The binder covered a largely hydrophobic surface, edged with charged side chains, on several helices and a loop of its target, a DUF6483 family protein from Clostridiaceae.

Target sequence, possibly a single domain: MLTDDFIIEQSMMIIRFLKTALISPGGGFIEEVEDIPFQSPQLEIKKELESLMKQKEYCQAEDLLYEQLEQEESDDNLCLGLWFYNRLLGEDEKTMEEHNFGKDEILAGLKELESKKIDF

Starting minibinder: MSERELRELIAIVQVLIRAGYRALRDTKNLAEANKGSEDGEIYEAIARIIEALIRRLEEIQDRLKEHLREVERRRQ

Predicted structure:
């Protein structure tokens, strides 16, 4: 039996991550979704991923993403993965290829992410 | 949860669903513009993931609306 609190809690988790994930390709987004007064539990890993991308460590960033996804399969982690690959589309393609991370890696990663959502 | 709090949450979910459909439209436009290329495949994969997230939001909204109707019925 699901309680009202459980349903609301699930809603808020998805809401927090959708704020992060609903972006135009190239990494920017979201607007008038106001300050929601709760914090995402994945906020720290998002900071680490951003730091690795700034350092051009794209392969290491993807490894960290999938370490998180393997610990927990959830809608929150699906949103994190979507944000990650959308953010990479805003990076310079030549720079990424020079660091061993081509568009074939992005496509493969998105397909893997998609397969996880199908396995409810 | 109070009736007012349920209505506020439903409104927030509706905003997110609208934002989701906008992101989906933009992504599908990019997929079509890049049809036949690796970029097009990337945008199509992104679009499918966005569709899945929208479906989850719509499921949540339906459950929240059902709870609101239940709260409204109990007022009688």
């Amino acid at each position: 039996m699901l309680t009202d609190d459980f349903i609301i809690e699930q809603s808020m988790m998805i809401i927090r991550f959708l704020k992060t994930a609903l972006i135009s390709p190239g990494g920017g987004f979201i607007e008038e979704v106001e300050d929601i007064p709760f914090q995402s539990p994945q906020l720290e890993i998002k900071k680490e991923l951003e730091s690795l991308m700034k350092q051009k460590e794209y392969c290491q960033a993807e490894d960290l993403l999938y370490e998180q996804l393997e610990q927990e399969e959830s809608d929150d982690n699906l949103c994190l993965g979507l944000w990650f690959y959308n953010r990479l589309l805003g990076e310079d393609e030549k720079t990424m290829e020079e660091h061993n991370f081509g568009k074939d890696e992005i496509l493969a990663g998105l397909k893997e992410l998609e397969s996880k959502k199908i396995d409810f | 949860m109070s009736e007012r709090e349920l209505r506020e949450l439903i409104a927030i979910v509706q905003v997110l669903i609208r934002a989701g459909y906008r992101a989906l439209r933009d992504t599908k436009n990019l997929a079509e513009a890049n049809k036949g290329s690796e970029d097009g495949e990337i945008y199509e994969a992104i679009a499918r993931i966005i569709e899945a997230l929208i479906r989850r939001l719509e499921e949540i909204q339906d459950r929240l609306k059902e709870h609101l109707r239940e709260v409204e019925r109990r007022r009688q």

All structures and binding outcomes here were computed, not measured. Throughout, substituted residues belong to the binder and their contact partners to the target.

## Trial 1

Leu9 to Phe and Glu41 to Val changed residues touching Ile15 and Leu107, respectively. Introducing them decreased predicted affinity. Phe9, in the first helix, added neighbours including Met12 and Phe38, while Val41, in the second, kept Leu107. These contacts did not explain the loss.

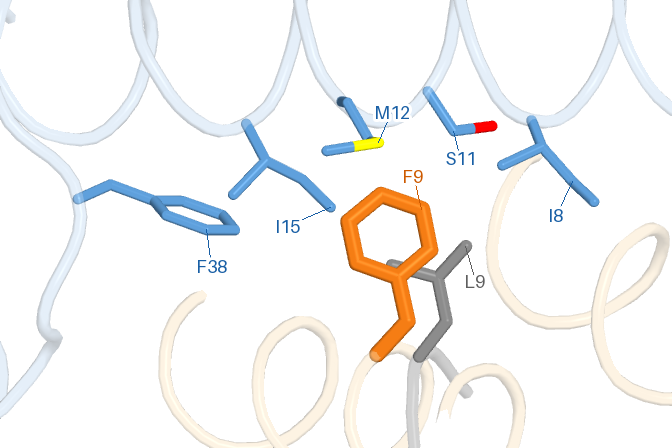
Leu9 to Phe near Met12, Ile15 and Phe38, with the old side chain gray, the new orange and target residues blue. Throughout, dashed lines are the polar contacts of just the one model drawn; some don't hold up in repeat predictions, and the text doesn't count them.

## Trial 2

Arg22 to Leu, Ile49 to Tyr and Arg56 to Lys came together. Arg22 had no steady partner, Ile49 lay against Leu78, Leu82 and Leu113, and Arg56 formed a salt bridge with Asp75. Predicted recognition deteriorated sharply. No reliable complex emerged; tyrosine may have fitted that leucine patch poorly.

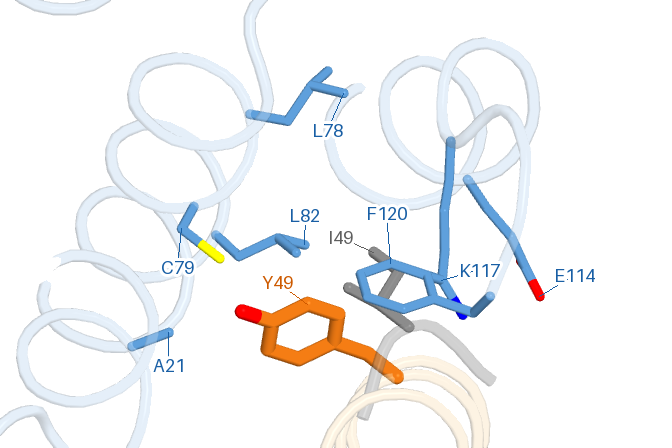
Ile49 to Tyr near Leu78, Leu82 and Glu114.

## Trial 3

Arg48 to Glu replaced the second helix's salt-bridge partner for Glu114. The modelled interaction was undermined. Glu48 remained beside Glu114, so attraction had probably become repulsion.

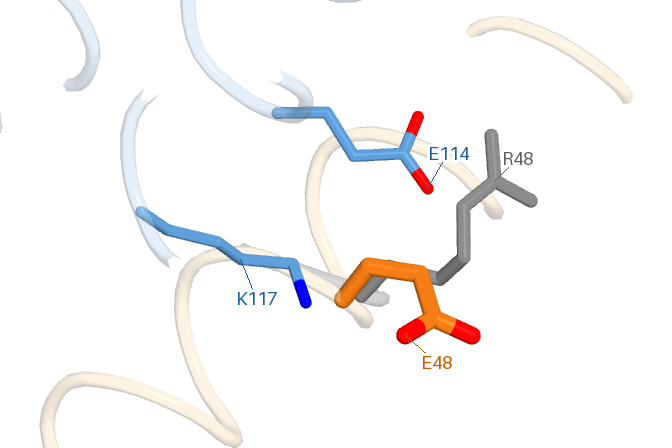
Arg48 to Glu near Glu114 and Lys117.

## Trial 4

Ile60 to Val shortened a second-helix side chain touching Ser11 and Ile14. The variant was predicted to bind about as well, and was not kept. Val60 retained only Ser11, suggesting that its Ile14 contact was dispensable.

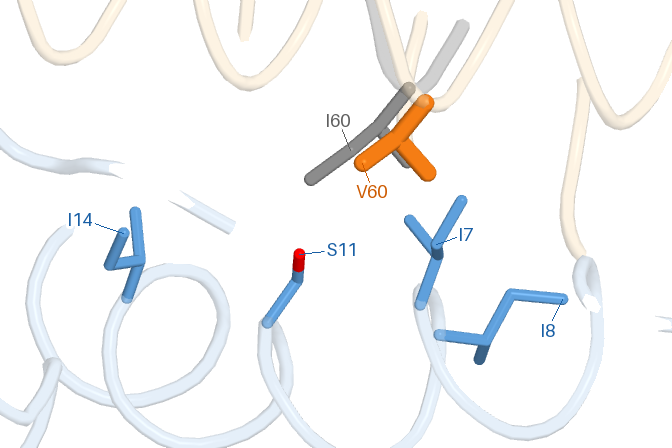
Ile60 to Val near Ser11 and Ile14.

## Trial 5

Leu16 to Asp altered a contact with Ile15, Leu22 and Val33, and Arg56 to Tyr altered the Asp75 bridge. Computed binding was impaired. The binder shifted, Asp16 kept only Ile15, and Tyr56 hydrogen-bonded to Asp75. Placing a charge against hydrophobic surface may have been costly.

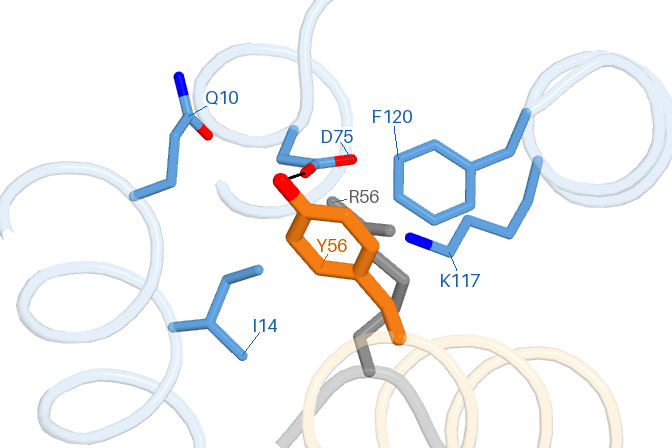
Arg56 to Tyr near Ile14, Asp75 and Phe120.

## Trial 6

Ile42 to Gly removed a side chain nestled among Leu89, Lys103, Ile106 and Leu107. This presumably made the binder far inferior to the best design so far. Its placement became uncertain, probably because glycine emptied a hydrophobic pocket and loosened the second helix.

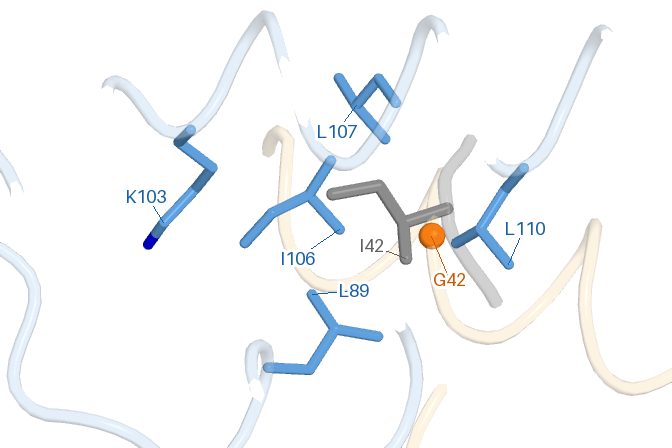
Ile42 to Gly near Leu89, Ile106 and Leu107.

## Trial 7

Ala23 to Met, Tyr43 to Val and Arg56 to Asn were combined. Ala23 had grazed the target's Ile23, Tyr43 had grazed Pro25 and Leu89, and Arg56 had paired with Asp75. Predicted affinity decreased greatly. Without a dependable structure, the cause remained unclear.

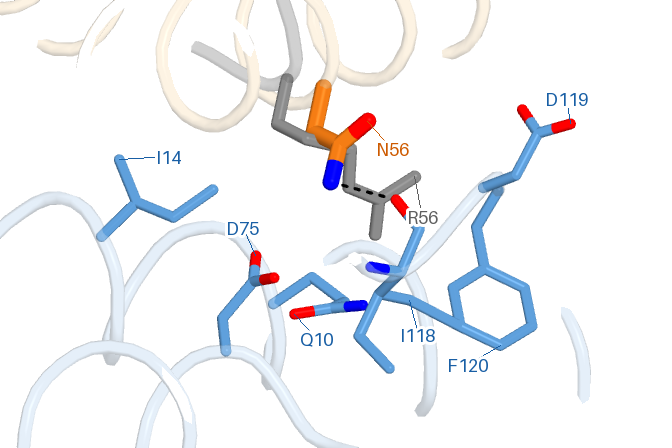
Arg56 to Asn near Ile14, Asp75 and Phe120.

## Trial 8

Ile12 to Asp and Ile50 to Tyr replaced residues, one on each helix, that only brushed Ile15 and Leu82, respectively. Modelled recognition improved, and this became the best design so far. The binder shifted, Asp12 formed a salt bridge with Lys19, and Tyr50 lay against Phe29 in the loop, hydrogen-bonding to its backbone. Either new polar contact could have helped.

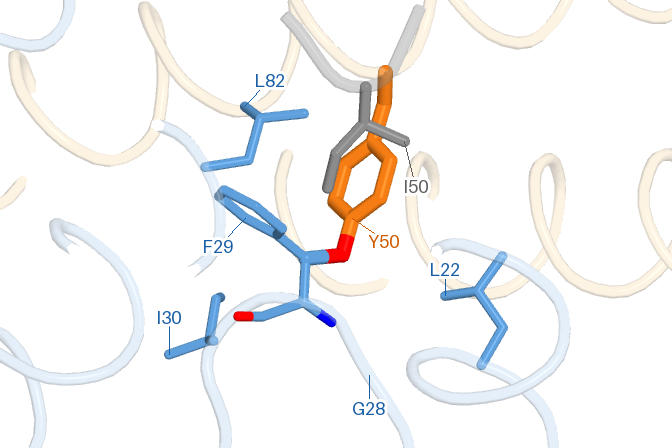
Ile50 to Tyr near Leu22, Phe29 and Leu82.

## Trial 9

Tyr50 to Phe removed the hydroxyl at the Phe29 contact, and Glu70 to Arg changed a residue skimming Met1. The predicted interaction was weakened. Phe50 touched Leu18, Leu22 and Phe29, and Arg70 paired with Asp4. The lost backbone hydrogen bond possibly outweighed these gains.

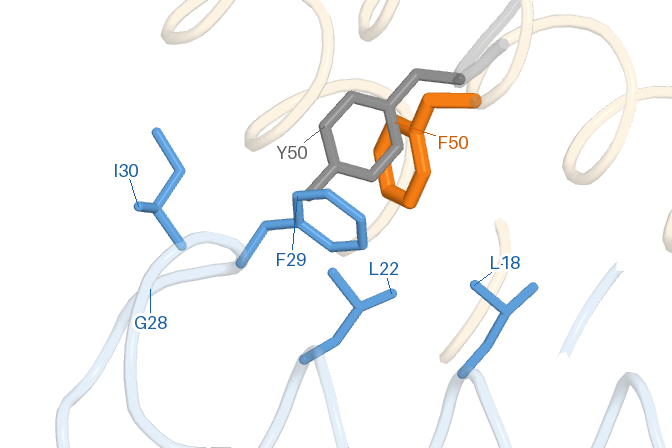
Tyr50 to Phe near Leu18, Leu22 and Phe29.

## Trial 10

Arg56 to Tyr, Arg63 to Ile and Glu66 to Arg all altered the second helix. Arg56 had now been hydrogen-bonded to Ser11, Arg63 paired with Asp4, and Glu66 without a steady partner. The variant was expected to bind worse. Tyr56 hydrogen-bonded to Asp75 instead, Ile63 kept only Ile7, and Arg66 found no lasting contact. Losing the Asp4 salt bridge may have contributed.

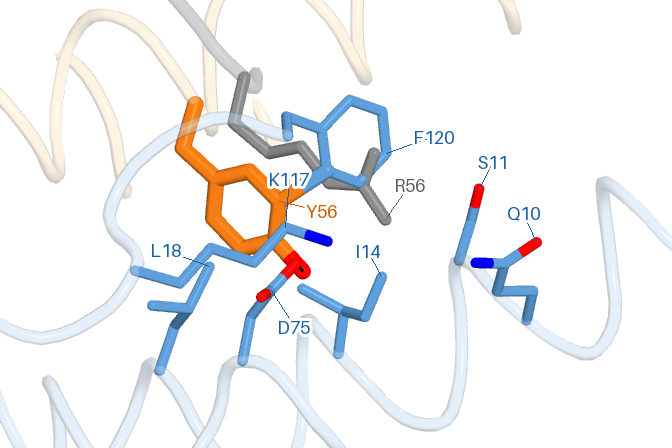
Arg56 to Tyr near Ser11, Ile14 and Asp75.

## Trial 11

Asp39 to Glu, Ile49 to Tyr and Tyr50 to Phe changed the partners of Lys103, Leu82 and Phe29, respectively. Computed binding was severely impaired. Glu39 preserved the Lys103 salt bridge and Tyr49 hydrogen-bonded to the Leu113 backbone, but the binder moved and Phe50 left Phe29 for Leu22. Bulk at 49 or the missing hydroxyl at 50 may have been responsible.

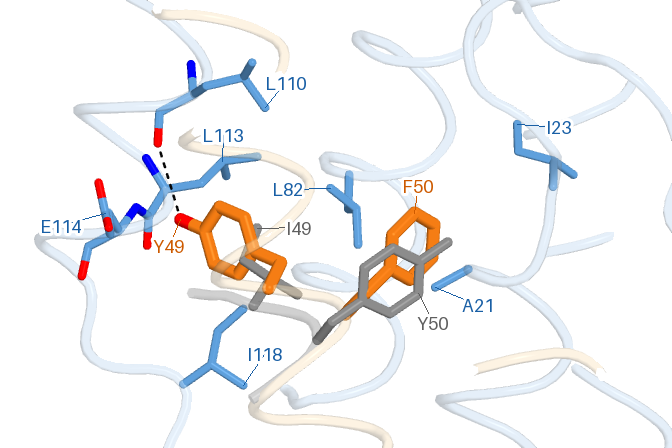
Ile49 to Tyr and Tyr50 to Phe near Leu82, Leu113 and Glu114.

## Trial 12

Ala19 to Ile enlarged a first-helix residue touching Leu22, while Arg56 to Val replaced the hydrogen-bond partner of Ser11. Together they presumably left the binder far behind the best design so far. Ile19 added Glu32 and Val56 touched Ile14 and Ile118, but the binder shifted. Residues 50 and 56 both lost their hydrogen bonds, a plausible cause.

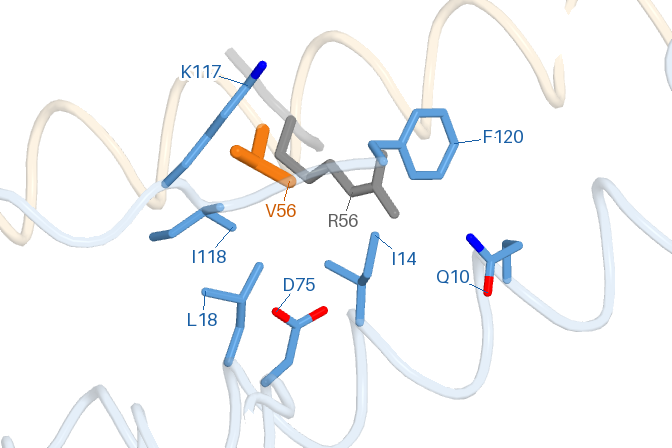
Arg56 to Val near Ile14, Asp75 and Ile118.

## Trial 13

Ala19 to Gly, Ile49 to Val and Leu53 to Gly trimmed residues that touched Leu22, Leu82, and Ile14 with Leu18, respectively. Predicted affinity fell steeply. No trustworthy arrangement was found, perhaps because the centre of the second helix had lost hydrophobic bulk.

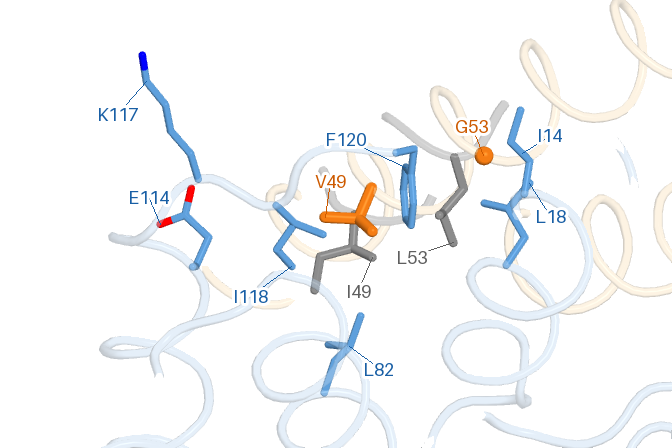
Ile49 to Val and Leu53 to Gly near Ile14, Leu18 and Leu82.

## Trial 14

Ala23 to Leu enlarged a first-helix residue that scarcely reached Leu22. Modelled recognition improved, giving a new best design so far. The binder shifted, and Leu23 met Leu22, Ile23, Ser24 and Ile30, probably covering hydrophobic loop surface beyond alanine's reach.

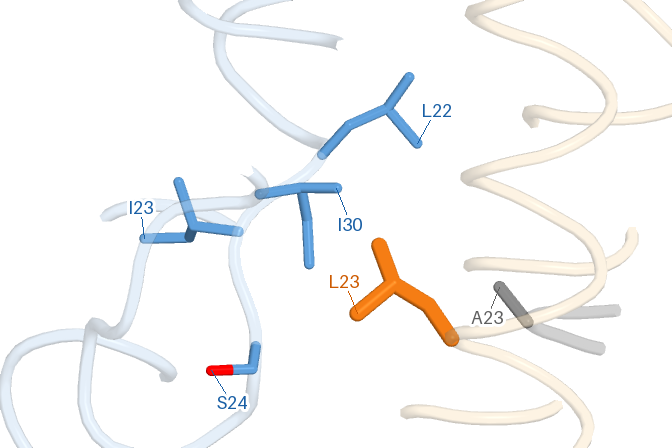
Ala23 to Leu near the target's Leu22, Ile23, Ser24 and Ile30.

## Trial 15

Val15 to Glu, Ile60 to Val and His67 to Gln came together. Val15 had touched Glu32 and Ile36, Ile60 had touched Ile14 and Ile15, and His67 had touched Asp4 and Ile8. The predicted interaction was badly undermined. The binder moved, Glu15 had no steady partner, and Val60 and Gln67 made only glancing contacts. Repulsion between Glu15 and Glu32 may have contributed.

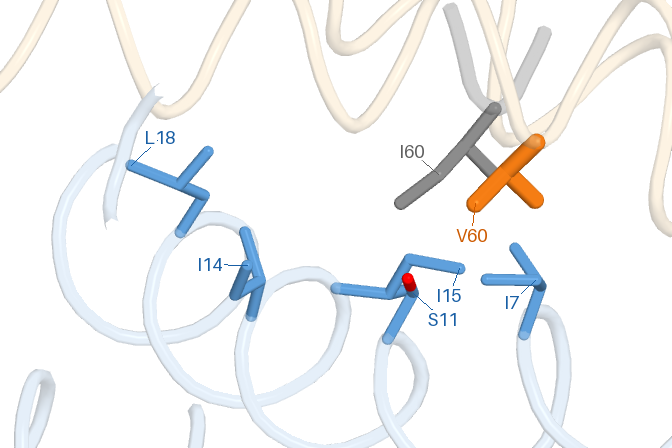
Ile60 to Val near Ser11, Ile14 and Ile15.

## Trial 16

Leu16 to Ala, Arg56 to Gln and Ile60 to Val shortened side chains on both helices. Leu16 had touched Lys19, Leu22, Val33 and Ile36, Arg56 had bridged to Asp75, and Ile60 had touched Ile14 and Ile15. The variant was predicted to bind better and became the best design so far.

After a shift, Ala16 touched Ile15 and Lys19, Val60 touched Ile7 and Ile8, and the binder's Asp12 regained its bridge to Lys19. Gln56 hydrogen-bonded to Ser11, Asp75 and Lys117. An amide both donates and accepts hydrogen bonds, which may have suited these mixed charges, although no substitution could be credited individually.

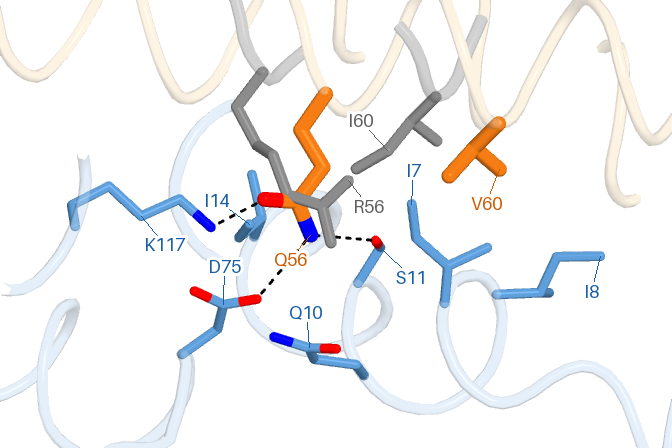
Arg56 to Gln and Ile60 to Val near Ile7, Ser11, Asp75 and Lys117.

## Trial 17

Val13 to Thr, Ala19 to Gly and Glu38 to Leu were combined. Val13 had touched Ile15, Ala19 had brushed Leu18 and Lys19, and Glu38 had hydrogen-bonded to the backbone of Asp104 despite their like charges. Computed binding was roughly preserved, and the variant was not kept. Thr13 and Gly19 made only faint contacts, while Leu38 touched Lys103, Asp104 and Leu107. Relief of repulsion perhaps offset the lost hydrogen bond.

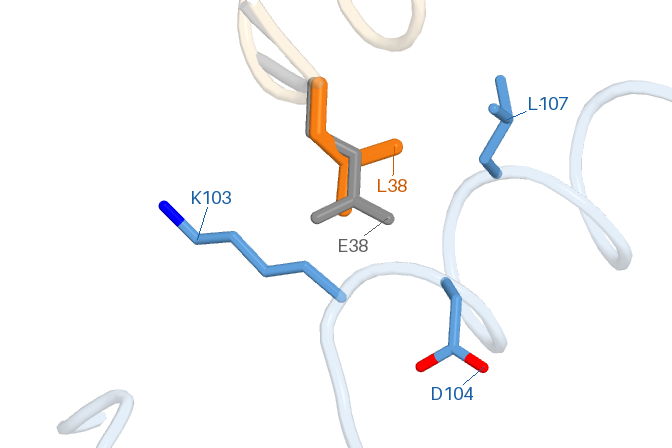
Glu38 to Leu near Lys103, Asp104 and Leu107.

## The final design

The design from trial 16 was best overall, with a confidently modelled interface and far better predicted binding than the start. It carried Asp12, Ala16, Leu23, Tyr50, Gln56 and Val60.

Final sequence: MSERELRELIADVQVAIRAGYRLLRDTKNLAEANKGSEDGEIYEAIARIYEALIRQLEEVQDRLKEHLREVERRRQ

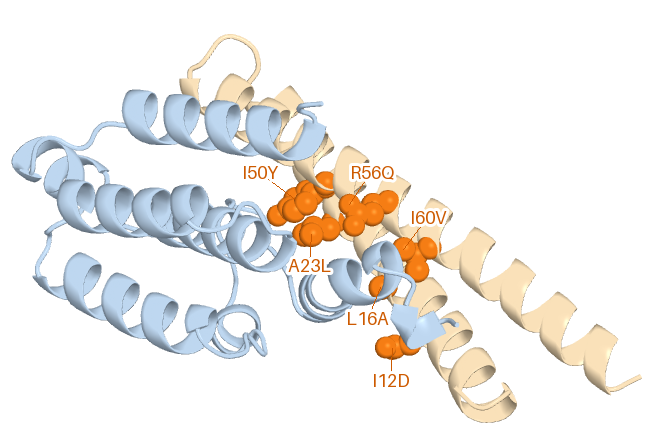
The final complex, with the target pale blue, the binder pale orange and the changed side chains as orange spheres.

The predictions favored a hydrophobic stripe along the binder's second helix: Ile42 against the target's Leu89, Ile106 and Leu107, Ile49 against Leu82 and Leu113, and Leu53 against Ile14 and Leu18. They also favored leucine at binder position 23, against the target's loop, and a positive charge at 48, facing Glu114. Single substitutions supported the choices at 23, 42 and 48.

With less certainty, they favored aspartate at 12 for the target's Lys19, glutamine at 56 between Asp75 and Lys117, and tyrosine at 50, although that ring finally rested on Leu82 without its earlier hydrogen bond. Smaller side chains were accommodated at 16 and 60.

They disfavored glycine at 42 and a negative charge at 48. Glycine at 53, tyrosine or valine at 49, phenylalanine at 50 and acids at 15 or 16 also appeared only in designs predicted to bind worse, though always alongside other substitutions.